# Designing a minibinder against a CBS domain-containing protein

The target is a CBS domain-containing protein from a Poribacteria bacterium.

Target sequence: MDARAMYSPISSLSFHKPITVETGASVPDVILCMQEGDPNHERGTGCILVVKEKQLIGIVTERDLMQKVIGKNLDANDVIVNTIMTESPDSLMIDDPIAFALNIMHFDRCRHVPLVDENQVPVGIVSSRDIVAYSAEFLKMDNNQIDGER

Starting binder: MSPEELAKEMNKFLEEHGLDKEFGISVSVEDDHVVIHFPEFGLTVTLTKEEAEKLLEKLEEYRPEFASMKNSFIKLFMLLLIIAEVFRELNN

Co-folded model of the target and the binder:
């Protein structure tokens, strides 16, 4: 019964709306999107999807900024997202099993998986934190206490 | 078993399956309760002695599954679901 929960569709999770930038966006624009991408929380997002003609072409994370821009002492104003992003990231659809997201996270060593429709248009992002939050719903002692005991 | 012995056995289980190194998960004792820390996820789960005893029993039951699996995220998901099963069974 508990193991069968990972075969539930990703739509069972509280996944997030995709936060996107267009191909060719500057690193400062990416940083701004990361800071502003969560209007319901004062924290930003650590993950931005890159699109071209509405279709997913890449993913960029705070770690990419740290390693590929800051860690290389580049001027962020001279860097476009395409040179630092992960191209053609593995993606899923919302009706795919949660287990598929866990597999991508394991094999790709990532914490975020893009969600797309049948036309490769982003419809969401699912993270390891979303999966843990879903699992925590089964801990039903008090959802407020579990979420608030960070 | 004492809460301290329970926590020690649970930490041993985490180490055997790499969950301490992959996610920083650890077990401590606080005020006679066993406390599991999931620092990457900002989650802390507090267990009574009875709940911790039941959890350790279930972890032993599922040891073959944990041992056969290489995916740390699946192990993490299984651990959380087993904890939930303990709470559900002992809460009523």
């Amino acid at each position: 019964m508990d193991a069968r929960a990972m075969y539930s569709p990703i739509s069972s999770l509280s996944f997030h709306k995709p936060i996107t930038v267009e191909t060719g966006a500057s690193v400062p624009d990416v940083i701004l999107c990361m800071q502003e991408g969560d209007p319901n929380h004062e924290r930003g997002t650590g993950c931005i999807l890159v699109v071209k003609e509405k279709q997913l072409i890449g993913i960029v994370t705070e770690r990419d900024l740290m390693q590929k821009v800051i860690g290389k002492n580049l001027d962020a104003n001279d860097v476009i997202v395409n040179t630092i992003m992960t191209e053609s990231p593995d993606s899923l659809m919302i009706d795919d099993p949660i287990a598929f997201a866990l597999n991508i996270m394991h094999f790709d060593r990532c914490r975020h998986v893009p969600l797309v429709d049948e036309n490769q248009v982003p419809v969401g992002i699912v993270s390891s934190r979303d999966i843990v939050a879903y699992s925590a719903e089964f801990l039903k002692m008090d959802n407020n206490q579990i979420d608030g005991e960070r | 078993m004492s809460p301290e012995e329970l926590a020690k056995e649970m930490n041993k289980f985490l180490e055997e399956h790499g969950l301490d190194k992959e996610f920083g998960i650890s077990v401590s004792v606080e005020d006679d309760h066993v406390v599991i820390h999931f620092p990457e996820f900002g989650l802390t789960v507090t267990l009574t002695k009875e709940e911790a005893e039941k959890l350790l029993e279930k972890l032993e039951e599922y040891r073959p599954e944990f041992a056969s699996m290489k995916n740390s995220f699946i192990k993490l998901f299984m651990l959380l679901l087993i904890i939930a099963e303990v709470f559900r069974e002992l809460n009523n």

Every structure and every effect on binding described here comes from computation, not from experiment.

## Step 1: N71->F

Binder loop residue N71 hydrogen-bonds to the target's N103 and L102 backbone, and rests against H106. If the starting design acquires N71->F, which way does predicted binding move?

Result: Sharply downward, most likely. The starting design remains the current lead.

The variant cannot be placed reliably on the target. Phenylalanine's side chain can form neither hydrogen bond, and its ring may be too bulky here.

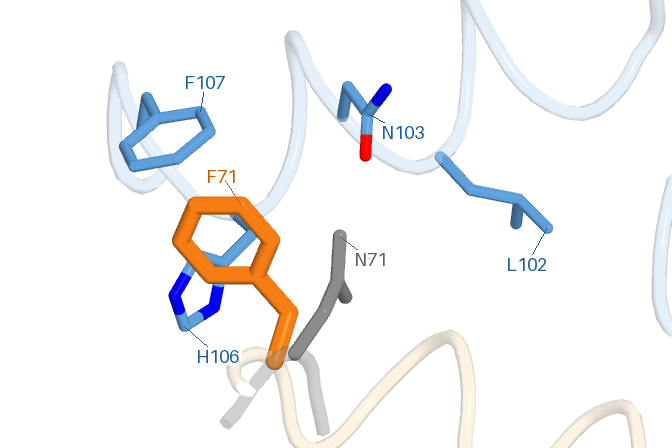
N71->F overlaid on the earlier pose, with the old side chain gray, the new one orange and target L102, N103, H106 and F107 blue. In every panel, a dashed line is a polar contact in that particular model; a bond that most other predictions lack is treated as absent in the text.

## Step 2: K70->G

Binder loop residue K70 only grazes target H106. Is K70->G expected to make a better or a worse binder?

Result: Neither; predicted binding stays comparable, and the lead keeps K70.

The glycine backbone hydrogen-bonds to H106, without a net gain. The lysine side chain seems to contribute little.

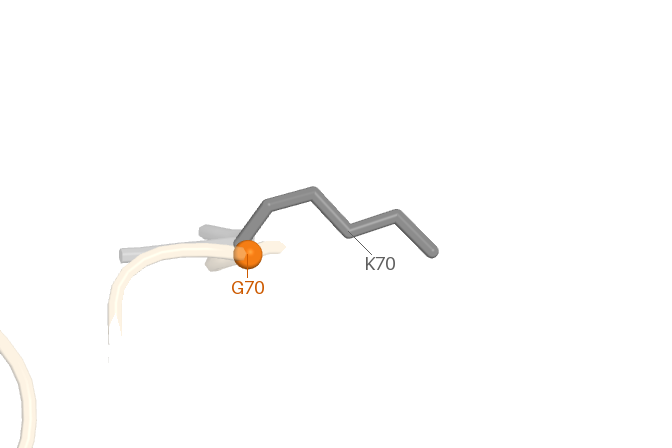
K70->G, with no target residue near enough to draw.

## Step 3: F73->Y + L76->Y + I83->T

On binder helix 4, F73 nestles among target L102, M105, H106, R111 and S128, while L76 meets target V132 and I83 meets target L139. What do you predict F73->Y + L76->Y + I83->T does to complex formation?

Result: Complex formation is predicted to be strongly disfavoured. The lead is unchanged.

Y76 and T83 keep their partners, but Y73 retains only R111 and S128. Binder N71 loses its bond to target N103, binder F41 leaves S128, and binder E40 shifts its salt bridge from target R111 to R129. Binder F38 newly reaches L139. The hydroxyl at 73 may disturb a snug pocket, though any of the three replacements could contribute.

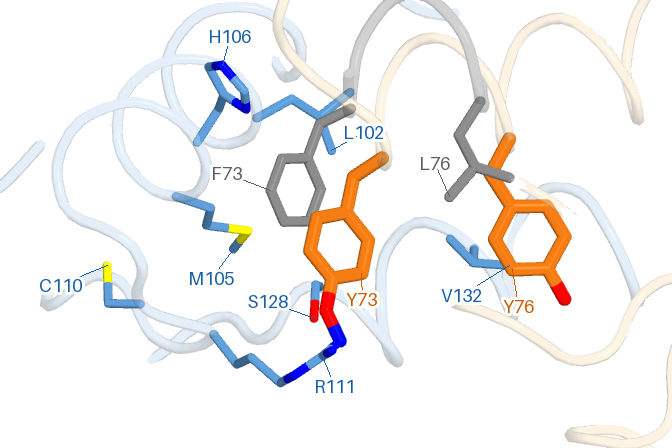
F73->Y + L76->Y near target L102, M105, H106, R111, S128 and V132.

## Step 4: M69->T + I74->V + I82->T

On binder helix 4, I74 lies against target M6 and L102. Neither I82 on that helix nor M69 in the preceding loop has a lasting target contact. Can M69->T + I74->V + I82->T be expected to benefit engagement of the target?

Result: Yes, it is predicted to be beneficial. This variant becomes the current lead.

V74 keeps both partners, T82 brushes target M1, and T69 still has no steady partner. Binder Y62 now rests on M1 and hydrogen-bonds to its backbone, while binder S72 gains a backbone hydrogen bond to target H106. Smaller side chains may let the binder settle closer, but no single replacement can take the credit.

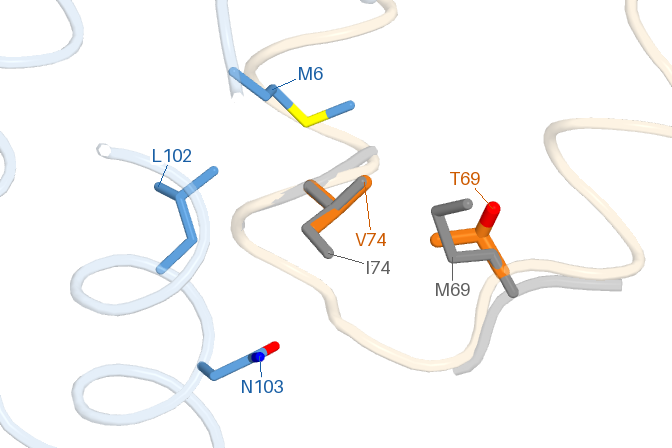
M69->T + I74->V with target M6, L102 and N103.

## Step 5: F77->H

F77, on binder helix 4, is surrounded by target A5, M6, I131, Y134 and S135. With F77->H, does the modelled binder become less sticky toward the target?

Result: Yes, it is predicted to be much less sticky. F77 stays.

Histidine touches M6 and hydrogen-bonds to S135, but loses the other contacts. One polar bond apparently cannot make up for filling a largely hydrophobic pocket poorly.

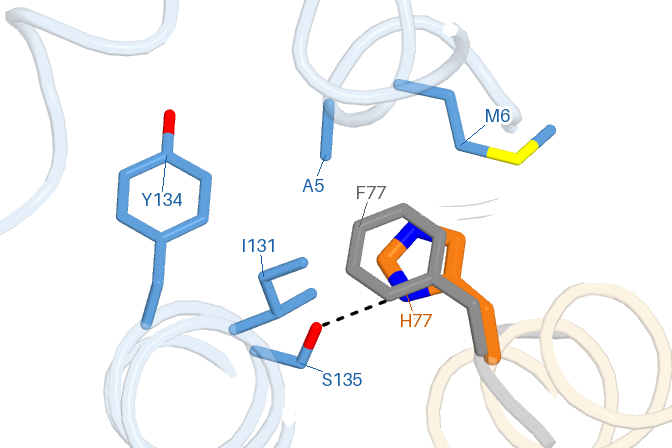
F77->H among target A5, M6, I131, Y134 and S135.

## Step 6: F87->Y

F87, late in binder helix 4, leans on target L139. If the current lead acquires F87->Y, where does predicted binding go?

Result: Probably nowhere; it stays about flat, and F87 is retained.

Tyrosine only skims L139. Loosening this contact costs little, which suggests a tolerant edge position.

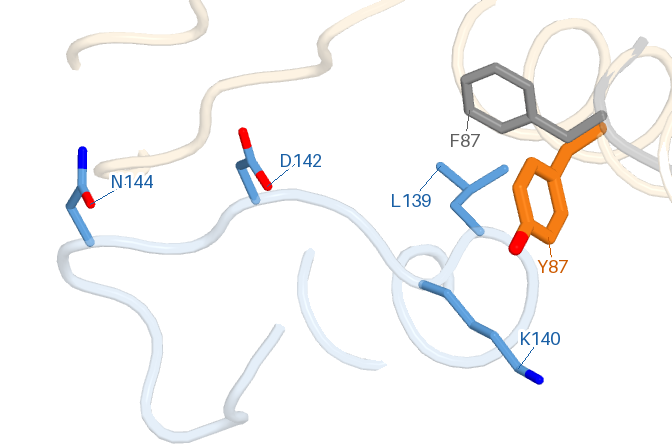
F87->Y beside target L139, K140, D142 and N144.

## Step 7: F77->L + A84->Y + N91->T

Along binder helix 4, F77 fills the pocket of target A5, M6, I131, Y134 and S135, A84 sits against target F138 and L139, and N91 grazes target D142. Is F77->L + A84->Y + N91->T expected to give a better or a worse binder?

Result: A far worse binder, by prediction. None of the three is kept.

No dependable bound structure emerges. Leucine may underfill the pocket and tyrosine may crowd the space alanine occupied, but these effects cannot be separated.

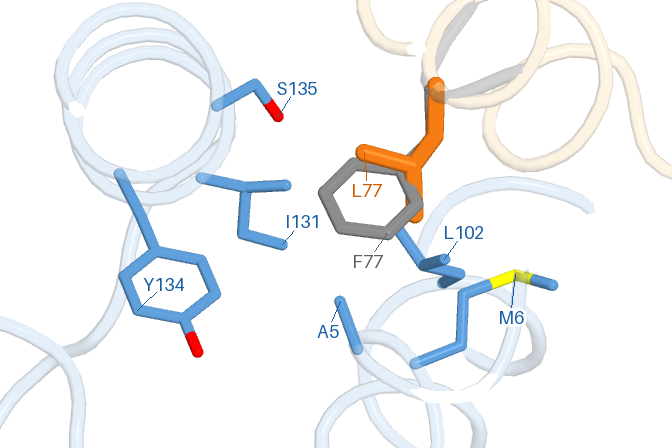
F77->L overlaid on the earlier pose, among target A5, M6, L102, I131, Y134 and S135.

## Step 8: L80->I

L80, midway along binder helix 4, contacts target V132 and S135. How do you predict L80->I affects complex formation?

Result: Complex formation is predicted to be favoured. I80 joins the current lead.

Isoleucine keeps both contacts and adds target L139. Binder L43 and L76 gain contacts with target A136 and V132 respectively, although binder S72 loses its bond to target H106. With size and hydrophobicity nearly unchanged, the different branching probably fits this target helix better.

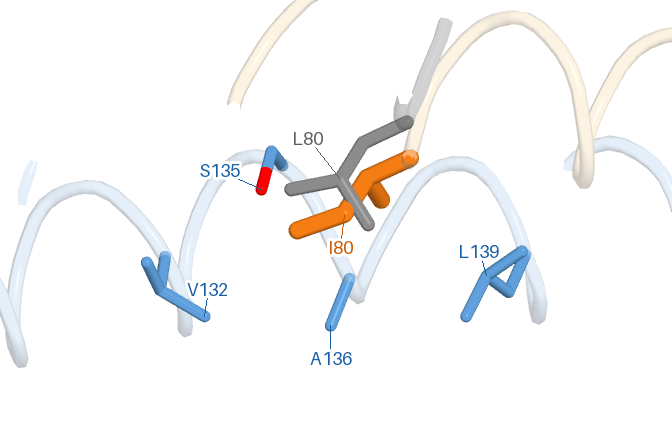
L80->I against target V132, S135, A136 and L139.

## Step 9: E22->M + F23->L + F73->V

On binder helix 2, E22 makes a salt bridge and a backbone hydrogen bond with target R111, which neighbouring F23 brushes. Binder F73 contacts target L102, M105, H106, R111 and S128. Should we expect E22->M + F23->L + F73->V to help engagement?

Result: No, it is predicted to be highly detrimental. The current lead stands.

The variant has no trustworthy position on the target. Removing a charge pair while shrinking a well-surrounded aromatic side chain plausibly undermines this region, though each replacement's share is unknown.

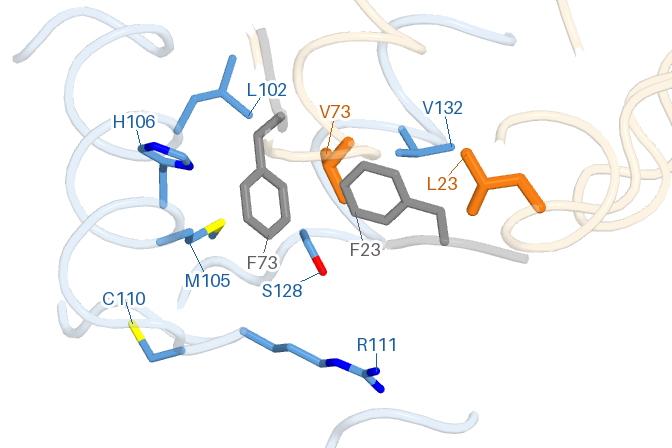
F23->L + F73->V near target L102, M105, H106, R111 and S128.

## Step 10: F87->I

Binder F87 still rests on target L139. With F87->I, is the binder expected to become less sticky?

Result: No, it is predicted to be about equally sticky. The lead keeps F87.

Isoleucine lightly touches target L139 and D142, and binder L81 gains contact with target M1. As with tyrosine, close packing here appears dispensable.

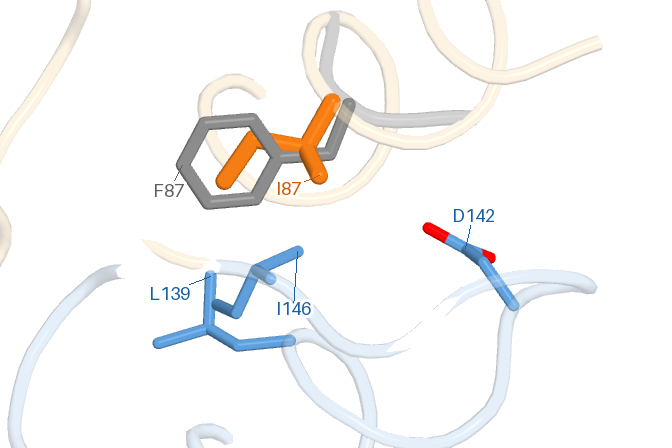
F87->I beside target L139, D142 and I146.

## Step 11: E85->S

E85, on binder helix 4, hydrogen-bonds to the backbone of target M1. In which direction would E85->S move predicted binding?

Result: Downward, most likely. E85 stays.

Serine makes no lasting target contact. It is probably too short to reach the backbone that glutamate holds.

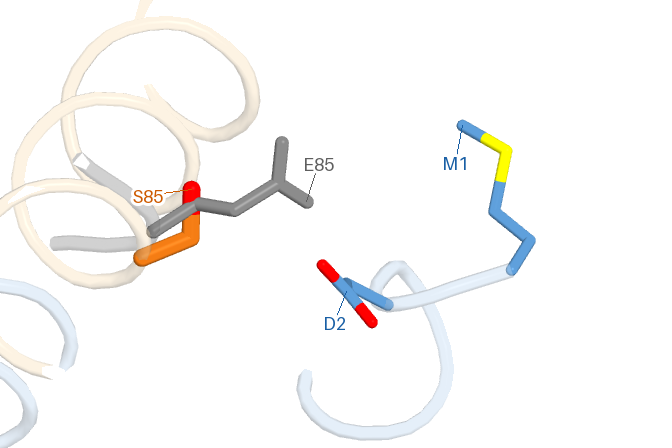
E85->S near target M1 and D2.

## Step 12: L81->M

L81, on binder helix 4, lies against target F138. Do you expect L81->M to yield a better or a worse binder?

Result: A better binder, as computed. M81 enters the current lead.

Methionine has the same partner, so the contacts alone do not explain the gain. Its flexible, unbranched chain may fit the aromatic ring more comfortably.

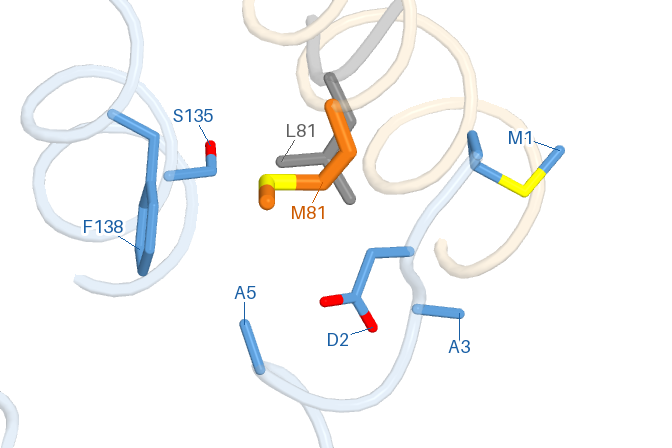
L81->M with target M1, D2, A5, S135 and F138.

## Step 13: H33->K

H33, on binder strand 2, has no persistent target contact. What is your prediction for complex formation with H33->K?

Result: It is predicted to be essentially unaffected. H33 is retained.

Lysine finds no partner either, as expected for a position outside the interface.

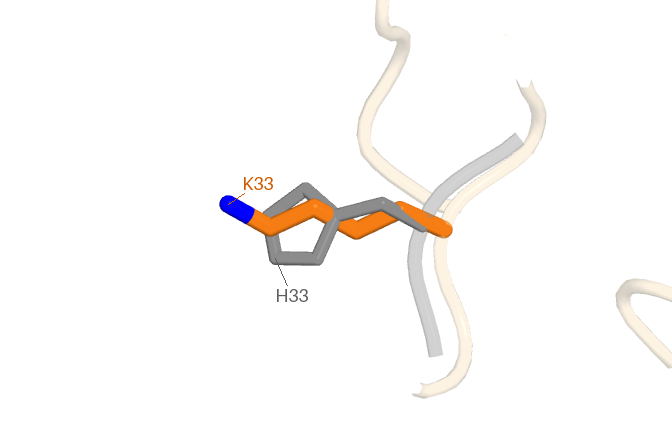
H33->K, with no target residue close enough to show.

## Step 14: T46->I

T46, on binder strand 3, lacks a steady partner on the target. Is T46->I predicted to benefit engagement?

Result: No, the computed effect is inconsequential. T46 stays.

Isoleucine just reaches target Q145 and R150. Such glancing contacts with polar residues probably offer a hydrophobic side chain little.

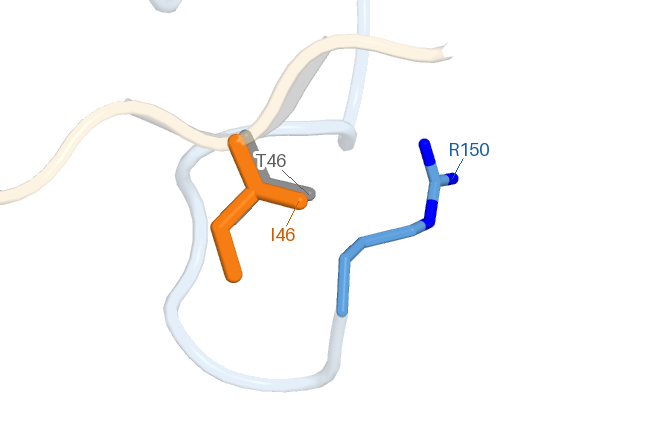
T46->I near target R150.

## Step 15: M81->Q

Binder M81 rests against target F138. Does M81->Q leave the modelled binder less sticky?

Result: Yes, it is predicted to be less sticky. The lead keeps M81.

Glutamine only brushes target M1, D2 and F138, although binder S72 regains a backbone hydrogen bond to target H106. Glutamine is similar in length to methionine but polar. Taken with step 12, this suggests the site prefers a side chain that is both flexible and nonpolar.

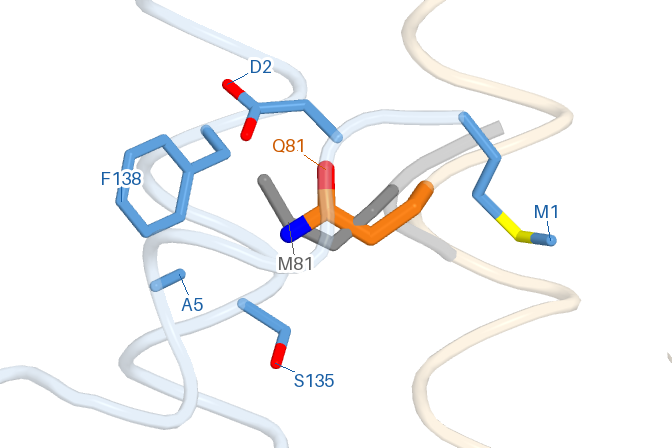
M81->Q with target M1, D2, A5, S135 and F138.

## Step 16: E65->P

E65, on binder helix 3, makes no sustained target contact. If the current lead takes on E65->P, which way does predicted binding shift?

Result: Steeply downward, most likely. E65 stays.

Proline has no steady target contact either, yet the salt bridge from binder E22 to target R111 disappears. Proline lacks the backbone NH that helices use for hydrogen bonding, so it may distort helix 3 and disturb the interface indirectly.

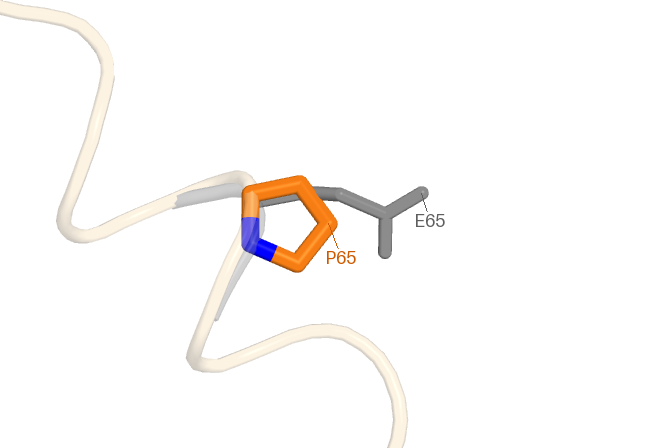
E65->P with the old binder overlaid on the new pose and no target residue near enough to draw.

## Step 17: L43->R

L43, on binder strand 3, sits against target A136. Is L43->R expected to make a better or a worse binder?

Result: A much worse binder is predicted. L43 is kept.

The bound arrangement becomes too uncertain to read. A long, charged arginine probably cannot be accommodated against this small nonpolar patch.

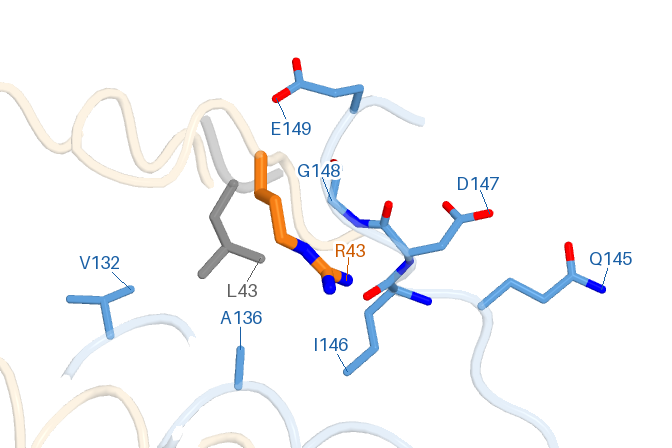
L43->R overlaid on the earlier pose, near target V132, A136 and Q145 through E149.

## Step 18: F41->Y

Binder loop residue F41 lies across target S128, R129 and V132. What effect on complex formation do you predict for F41->Y?

Result: It is predicted to leave complex formation about unchanged. F41 stays.

Tyrosine preserves these contacts and adds a hydrogen bond to S128. That bond may only repay the cost of taking the hydroxyl out of water.

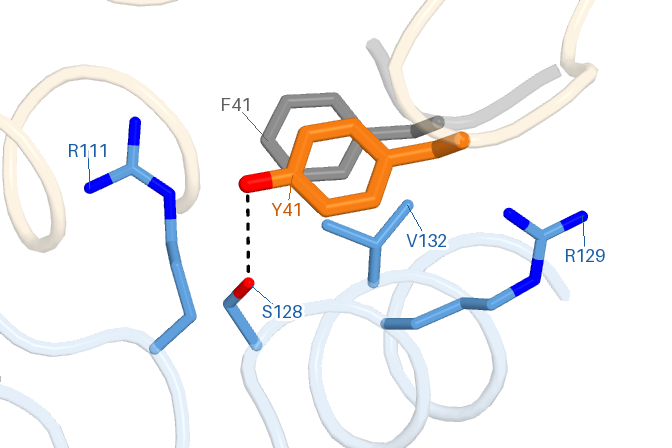
F41->Y with target R111, S128, R129 and V132.

## The final design

The best design carries M69->T + I74->V + L80->I + L81->M + I82->T. It is predicted to bind far better than the starting design, and its interface is modelled with confidence.

Final binder: MSPEELAKEMNKFLEEHGLDKEFGISVSVEDDHVVIHFPEFGLTVTLTKEEAEKLLEKLEEYRPEFASTKNSFVKLFMLIMTIAEVFRELNN

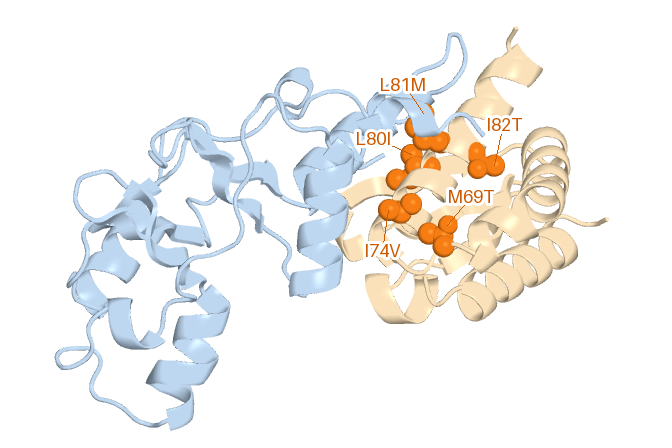
The final complex, with the target pale blue, the binder pale orange and side chains that differ from the start as orange spheres.

## What this target wants from a binder

The predictions favour a hydrophobic face on binder helix 4. Phenylalanine suits position 77, between target M6, I131 and Y134, far better than histidine. Binder F73 also looks important near target M105 and H106, though it is only changed alongside other residues. Binder position 80 favours isoleucine over leucine against target V132, S135 and L139, and position 81 favours methionine against target F138. Small side chains at binder positions 74 and 84 fit the evidence, but neither is tested alone.

Around this core, the predictions favour keeping polar anchors: binder N71 for target L102 and N103, binder E85 for the target M1 backbone, and probably binder E22 for target R111. Binder position 43 prefers nonpolar leucine to arginine, while 41 accepts phenylalanine or tyrosine. Binder positions 33, 46, 70 and 87 tolerate the replacements tried without gaining from them.

The predictions argue against polar or charged side chains at the central hydrophobic contacts, against removing the anchors, and against proline in binder helix 3. A new hydrogen bond does not by itself promise better predicted binding; here the gains come with modest changes in side-chain size and shape.